# Designing a minibinder for a Streptomyces DUF5110 domain-containing protein

The target is a DUF5110 domain-containing protein from Streptomyces.

Target sequence: MPGDARGEQGGLTLTVAAGGSGTLSLYDDDGSSTVSKRATTVRARYCEQASSGRLTIGAARGTFVGQADRRQWTVRFLGVRQAPKAVTASGRPLPASAWSWDGDRHTLRVTLPARSTQEAVTMSWRSA

Starting binder sequence: MRIRFRLRVLEYDPARRRAVAEIILEVDGRRRRMENDDVAPRPYTEEQVRRILREDADPNSAHLLPPASFSDFDIELDV

The two are predicted to dock like this:
């Protein structure tokens, strides 16, 4: 049925090594022992400046049976050396409850709102 | 939860310090394939990667990790 009746809660956690730039292509399929299945591709791009970082997670391309229609991303940045002052997604500040910074491990964890897998999302963090 | 993390360095340009790696992550039998393209590498050790995998022990994990020491990894954990 429509809306949230799908029941899928397939969140993914993306771990990003801060301190540099890079791209990721993530290939996903149904994981079954059956071969010759179709897959989806998501590309993510991370860029960083002196006191900020920007991550874009692209829309899923391709299809497979059982693929998620909605996705909640959690992003874990390793090596964020100072507490962020702001974290935004889709041009809007995220509430403080959506992110946390572990000062002992220099890890920033961000939970993004669930969204259609056909939509790209851009987030950023900024320190000081 | 059973994790297998396999990383294979496909290309490394030491003059430009850029790498391309293929990563296959299995979590409780679900396989995800990733490619890290055009990444600025970080010298992660196997122990550091094991710690990252334990701390992010989630059946729905994906990783953008630069290759450490520019060697292949084949790590298996039971968390």
């Amino acid at each position: 049925m429509p809306g949230d009746a799908r029941g899928e809660q397939g969140g993914l956690t993306l771990t990003v090594a801060a301190g540099g730039s890079g791209t990721l292509s993530l290939y996903d399929d149904d994981g079954s022992s059956t071969v010759s299945k179709r897959a989806t591709t998501v590309r993510a791009r991370y860029c960083e400046q002196a006191s900020s970082g920007r991550l874009t997670i692209g829309a899923a391309r391709g299809t497979f049976v059982g693929q998620a229609d909605r996705r909640q991303w959690t992003v874990r940045f390793l090596g964020v050396r100072q507490a962020p002052k702001a974290v935004t997604a889709s041009g809007r500040p995220l509430p403080a409850s959506a992110w946390s910074w572990d000062g002992d491990r220099h890890t920033l964890r961000v939970t993004l709102p669930a969204r259609s897998t056909q939509e790209a999302v851009t987030m950023s963090w900024r320190s000081a | 939860m059973r994790i297998r993390f396999r990383l294979r360095v496909l290309e490394y340009d030491p003059a430009r310090r850029r790498a391309v790696a293929e990563i296959i992550l299995e979590v409780d039998g679900r396989r995800r394939r990733m490619e890290n393209d055009d990444v600025a590498p970080r010298p992660y050790t196997e122990e550091q990667v094991r710690r990252i995998l334990r701390e992010d022990a989630d059946p729905n994990s994906a990783h953008l990790l630069p290759p450490a020491s520019f060697s292949d990894f084949d790590i298996e954990l039971d968390v």

Every structure and change in binding described here is a computed prediction; none has been measured.

## The binder's third and fourth strands

What happens to binding of the target when the binder carries A to V at position 62?

Prediction: Binding probably improves. In the fourth strand, alanine forms backbone hydrogen bonds with target T13 and T15 and rests against target L26. Valine keeps these and also reaches target L14 and W73. Its branched side chain suits a strand and likely fills this hydrophobic patch better. This candidate becomes the working design.

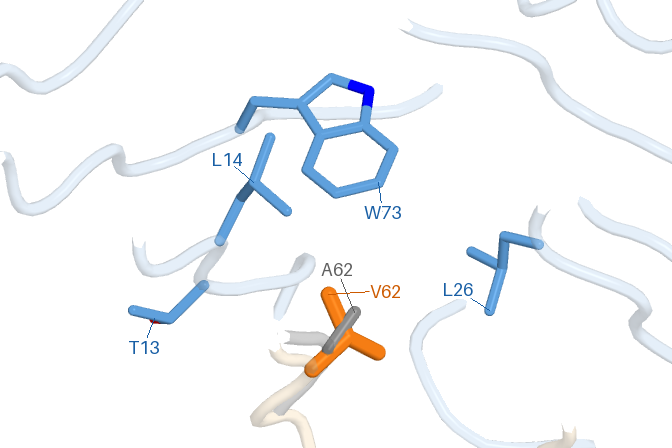
A to V at position 62, with the old side chain in gray, the new one in orange, and target T13, L14, L26 and W73 in blue. These views use one predicted model apiece and draw its polar contacts as dashes; some don't hold up in repeat predictions, and the text doesn't count them.

Would R to F at position 30 make the binder better?

Prediction: Probably not; it looks worse. This third-strand arginine forms a salt bridge with target D28, although it also lies against the like-charged target R6. Phenylalanine finds no lasting contact, and binder V39 loses its backbone bond to target S21. The charge seems worth keeping despite the nearby repulsion, and R30 stays.

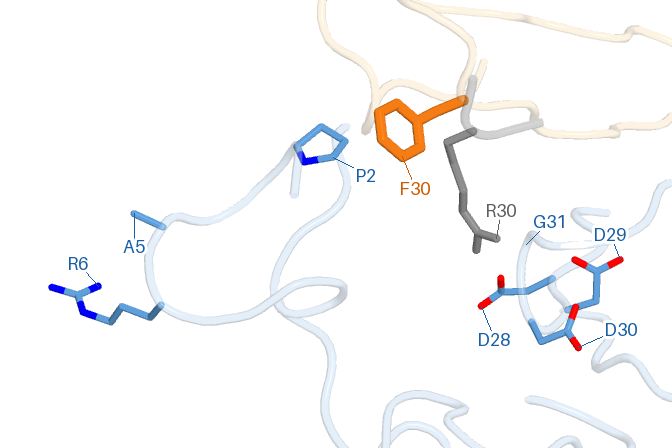
R to F at position 30, with target residues including R6, D28 and D29.

Is binding to the target preserved, improved, or reduced following D to F at position 38?

Prediction: Improved. Aspartate, in the third strand, only grazes target S21, G22 and T23, whereas phenylalanine lies against target G20, S21 and G22. Glycines leave the backbone exposed, plausibly offering a flat surface for the ring. Binder V62 also reaches target L12, though the bridge from binder R30 to target D28 is lost. F38 joins V62 in the working design.

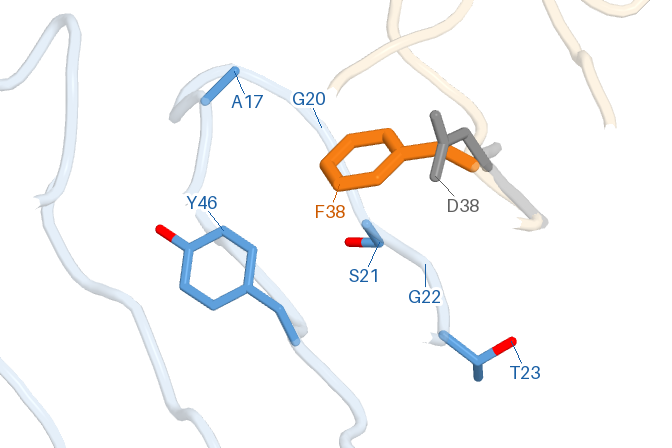
D to F at position 38, with target residues including G20, S21, G22 and Y46.

Which direction does binding move with R to I at position 33?

Prediction: Nowhere; it stays flat. Both residues lean on target Y27 and bond to it backbone to backbone, which suggests that the charge is dispensable here. New salt bridges from binder R31 and R32 to target D29 and D28 bring no evident benefit. The swap is not kept.

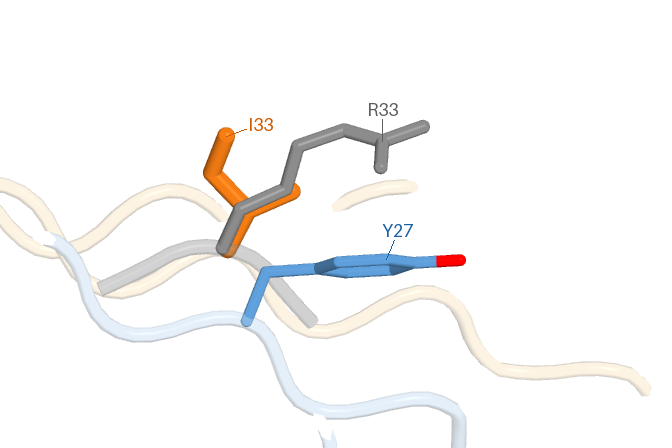
R to I at position 33, beside target Y27.

## The loop after the fourth strand, and the helix

Quick sanity check on P to F at position 67: gain, loss, or wash?

Prediction: Gain. Neither residue makes lasting contact with the target from this loop, so direct contacts do not explain the result. Elsewhere, binder F38 reaches target Y46 and binder R32 bridges to target D28, while binder L64 leaves target G22. Replacing the rigid proline may let the binder settle differently. F67 enters the working design.

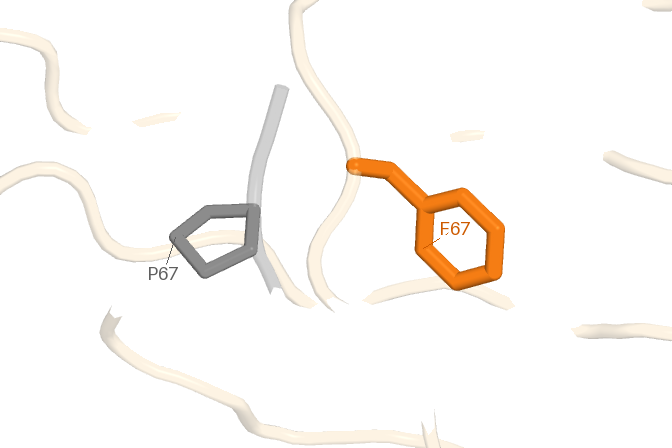
P to F at position 67, with no target residue near enough to be drawn.

Say we engineered D to A at position 56 into the binder. Gain, loss, or no real change in binding?

Prediction: Loss. From the helix, aspartate forms a hydrogen bond with target T15 and a salt bridge with target R76. Alanine can make neither and merely brushes R76. Losing these polar links is the likely cost, and the working design keeps D56.

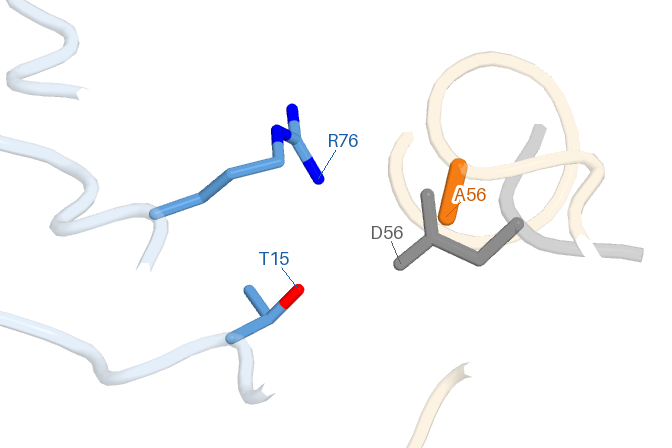
D to A at position 56, with target T15 and R76.

## Along the pairing strands

What happens to binding of the target when the binder carries R to M at position 30?

Prediction: Binding probably deteriorates. In the working design, arginine now bridges to target D4, still close to target R6. Methionine is long and flexible but uncharged, and like phenylalanine it finds no stable partner. Both candidates suggest that this position benefits from a charge that can reach the target's aspartates. R30 stays.

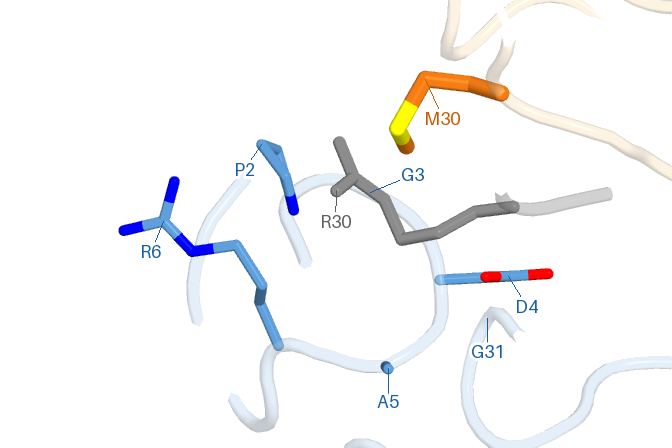
R to M at position 30, with target residues including D4, A5 and R6.

Would N to S at position 36 make the binder better?

Prediction: Probably not; it looks worse. Both third-strand residues only skim target T23 and L24, so local contacts offer little explanation. The effect may be indirect, since binder F38 loses target Y46 and binder V62 loses target L12 and L26. The swap is dropped.

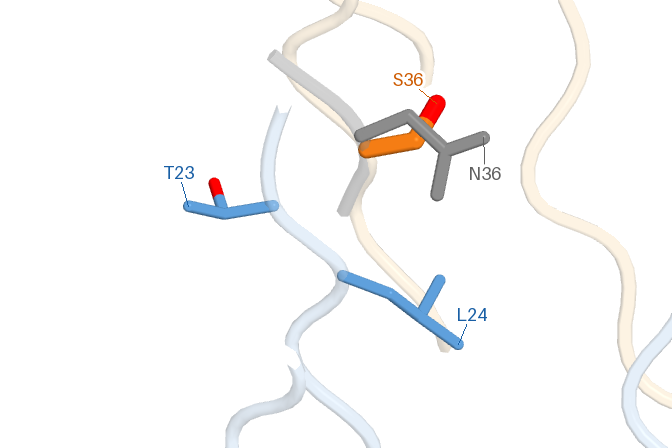
N to S at position 36, with target T23 and L24.

Is binding to the target preserved, improved, or reduced following H to S at position 63?

Prediction: Reduced. Histidine and serine alike make only marginal contact with target L14, T15 and L24. Their fourth-strand neighbors fare differently: binder V62 loses target L24, and binder L64 loses target V16. Histidine may help hold this stretch in position, and it is retained.

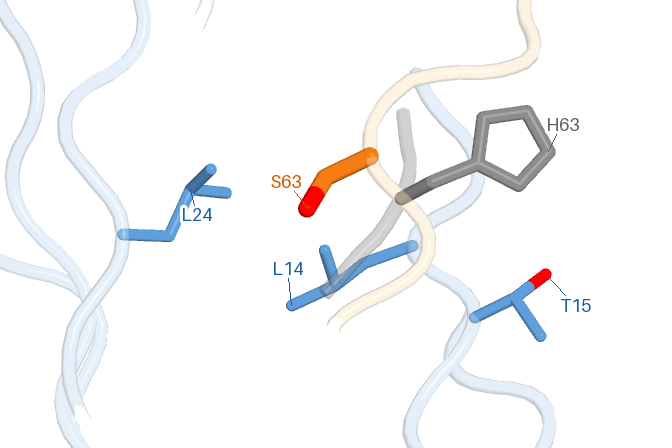
H to S at position 63, with target L14, T15 and L24.

## The N terminus and the loops near target A17

Which direction does binding move with M to S at position 1?

Prediction: Nowhere; it stays flat. Neither methionine nor the small, polar serine engages the target consistently, so there appears to be little to disturb at this end of the binder. The working design is unchanged.

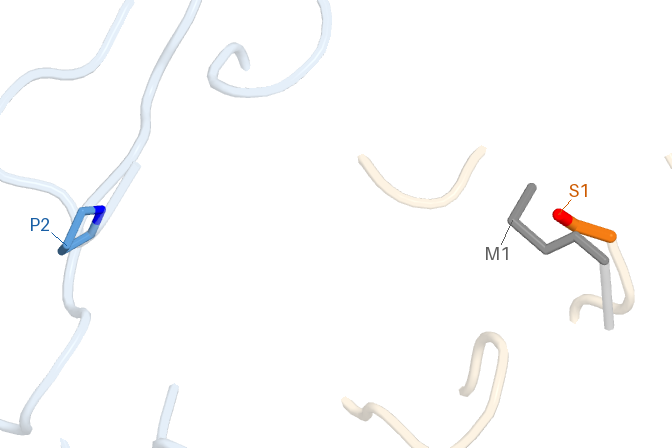
M to S at position 1, with target P2.

Quick sanity check on Y to Q at position 44: gain, loss, or wash?

Prediction: Loss. This loop tyrosine rests against target A17, which glutamine hardly reaches. A broad ring probably covers the alanine's methyl group better than a flexible polar chain does. Binder L65 trades target T15 for A17, apparently without making up the difference. Y44 stays.

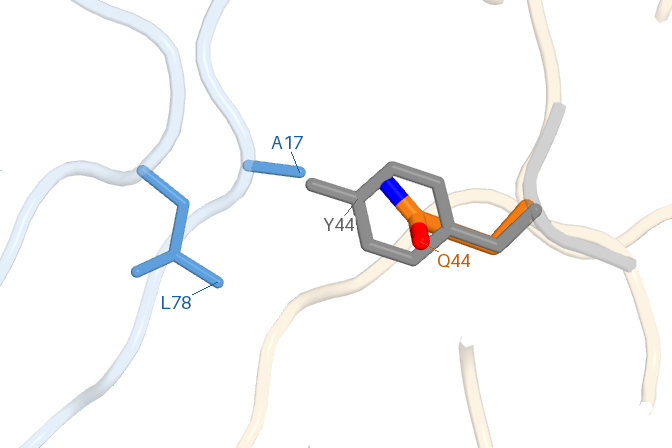
Y to Q at position 44, with target A17 and L78.

Say we engineered P to V at position 66 into the binder. Gain, loss, or no real change in binding?

Prediction: Loss. Proline also sits against target A17, while valine only brushes target T15, V16 and A17. The binder shifts on the target, with binder F38 leaving target G20 and S21 and binder R32 losing its bridge to target D28. Proline may supply both a snug contact and a useful loop shape, and it is kept.

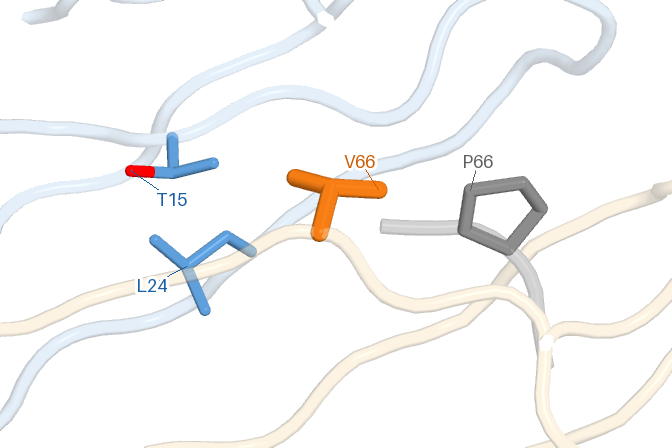
P to V at position 66, with the old binder laid onto the new pose and target T15 and L24 drawn.

## The strands and the chain's N-terminal end

What happens to binding of the target when the binder carries A to I at position 40?

Prediction: Binding probably deteriorates, and by a large margin. This third-strand alanine lightly touches target G19 and G20, and isoleucine holds no contact at all. Binder R32, F38 and V62 lose target L26, Y46 and L24, respectively. The bulkier side chain may disturb how the strand sits, although the contacts do not establish this. A40 stays.

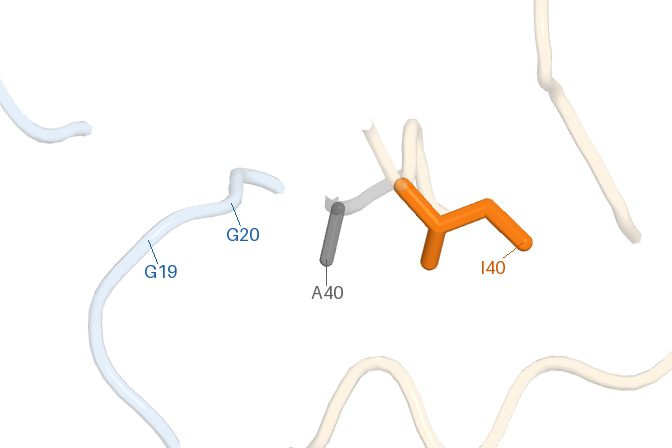
A to I at position 40, with target G19 and G20.

Would M to F at position 1 make the binder better?

Prediction: Probably not; it looks unchanged. Like methionine and serine, phenylalanine finds no lasting partner on the target. Extra hydrophobic surface seems to offer nothing this far out, and the swap is set aside.

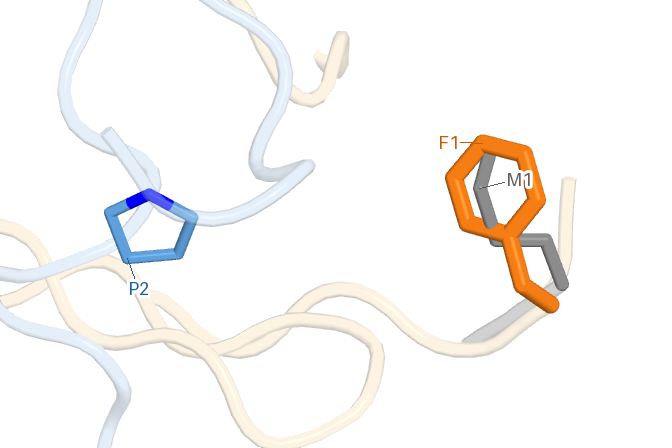
M to F at position 1, with target P2.

Is binding to the target preserved, improved, or reduced following R to M at position 33?

Prediction: Preserved. Methionine keeps both the backbone bond and the side-chain contact with target Y27, as isoleucine did. All three residues have enough hydrocarbon to lie against the ring, which may be all this position needs. The working design keeps R33.

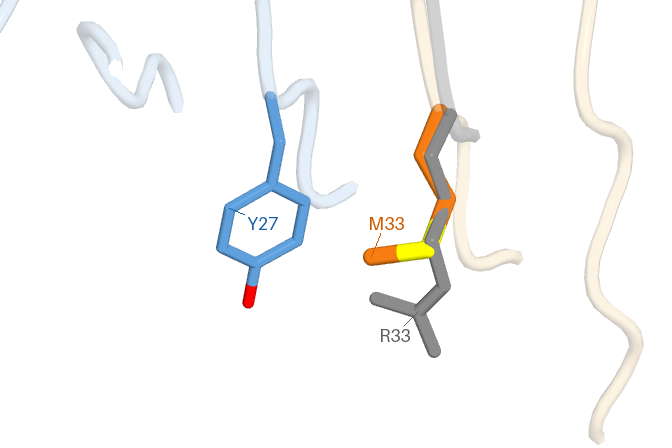
R to M at position 33, beside target Y27.

Which direction does binding move with V to M at position 62?

Prediction: Downward. Valine by now touches target L12, L14, L24, L26 and W73. Methionine keeps the backbone bonds and most of this patch but loses L24, while binder F38 loses target Y46 and binder L65 loses target T15. Alanine seems too small here and methionine too long or flexible. V62 stays.

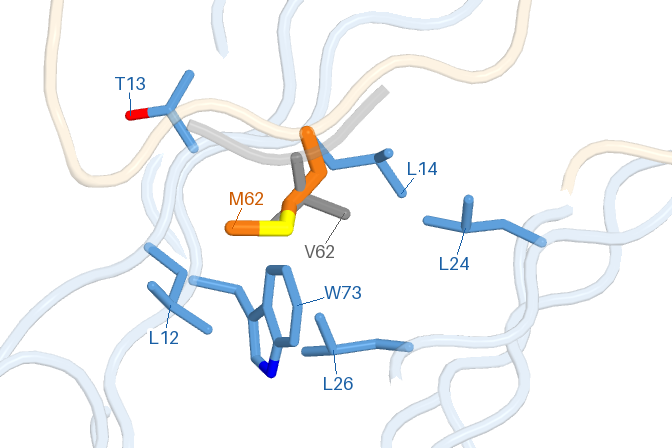
V to M at position 62, with target residues including L12, L14, L24, L26 and W73.

Quick sanity check on E to Q at position 35: gain, loss, or wash?

Prediction: Wash. Both third-strand residues bond to target S25 through the backbone, which needs no side-chain charge. The swap is not carried forward.

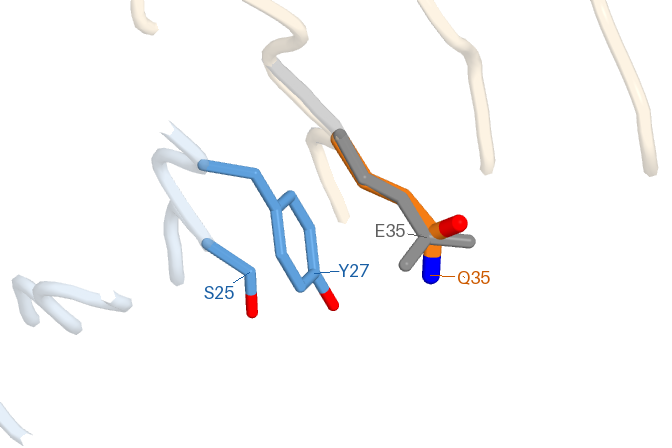
E to Q at position 35, with target S25 and Y27.

## What the target asks of a binder

The best design carries A to V at position 62, D to F at position 38 and P to F at position 67. It is predicted to bind far better than the starting binder, with a confidently modelled interface.

Final sequence: MRIRFRLRVLEYDPARRRAVAEIILEVDGRRRRMENDFVAPRPYTEEQVRRILREDADPNSVHLLPFASFSDFDIELDV

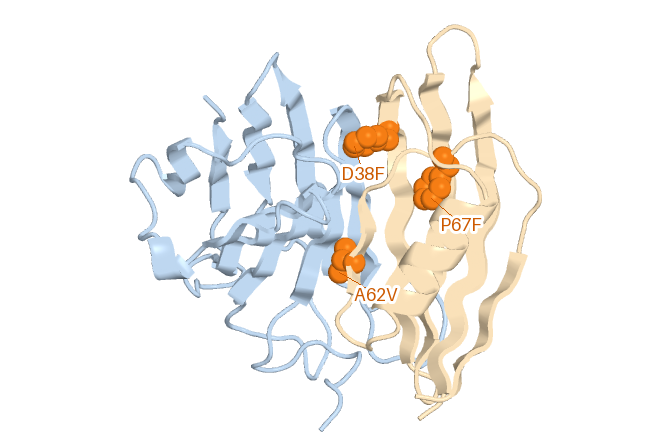
The whole final complex, with the target in pale blue, the binder in pale orange and the side chains that differ from the start as orange spheres.

The predictions favor a binder that pairs with two target strands. Binder R33, E35, D37 and V39 bond to the backbone of target Y27, S25, T23 and S21, while binder N60, V62 and L64 do so along target T13, T15 and A17.

On that framework, they favor a compact, branched hydrophobic residue at binder position 62, facing the target's leucines and W73, and an aromatic ring at 38, over target G20 to G22. Binder Y44 and P66 cover target A17. Charge appears useful at binder D56, opposite target R76, and at binder R30, near the target's aspartates. Phenylalanine is preferred to proline at binder position 67, probably indirectly.

Binder positions 1, 33 and 35 tolerate the swaps tried. The predictions argue against removing the charge at 30 or 56, lengthening 62 to methionine, weakening the cover over target A17, or putting serine at 36 or 63. Above all, they argue against replacing the small alanine at binder position 40 with isoleucine.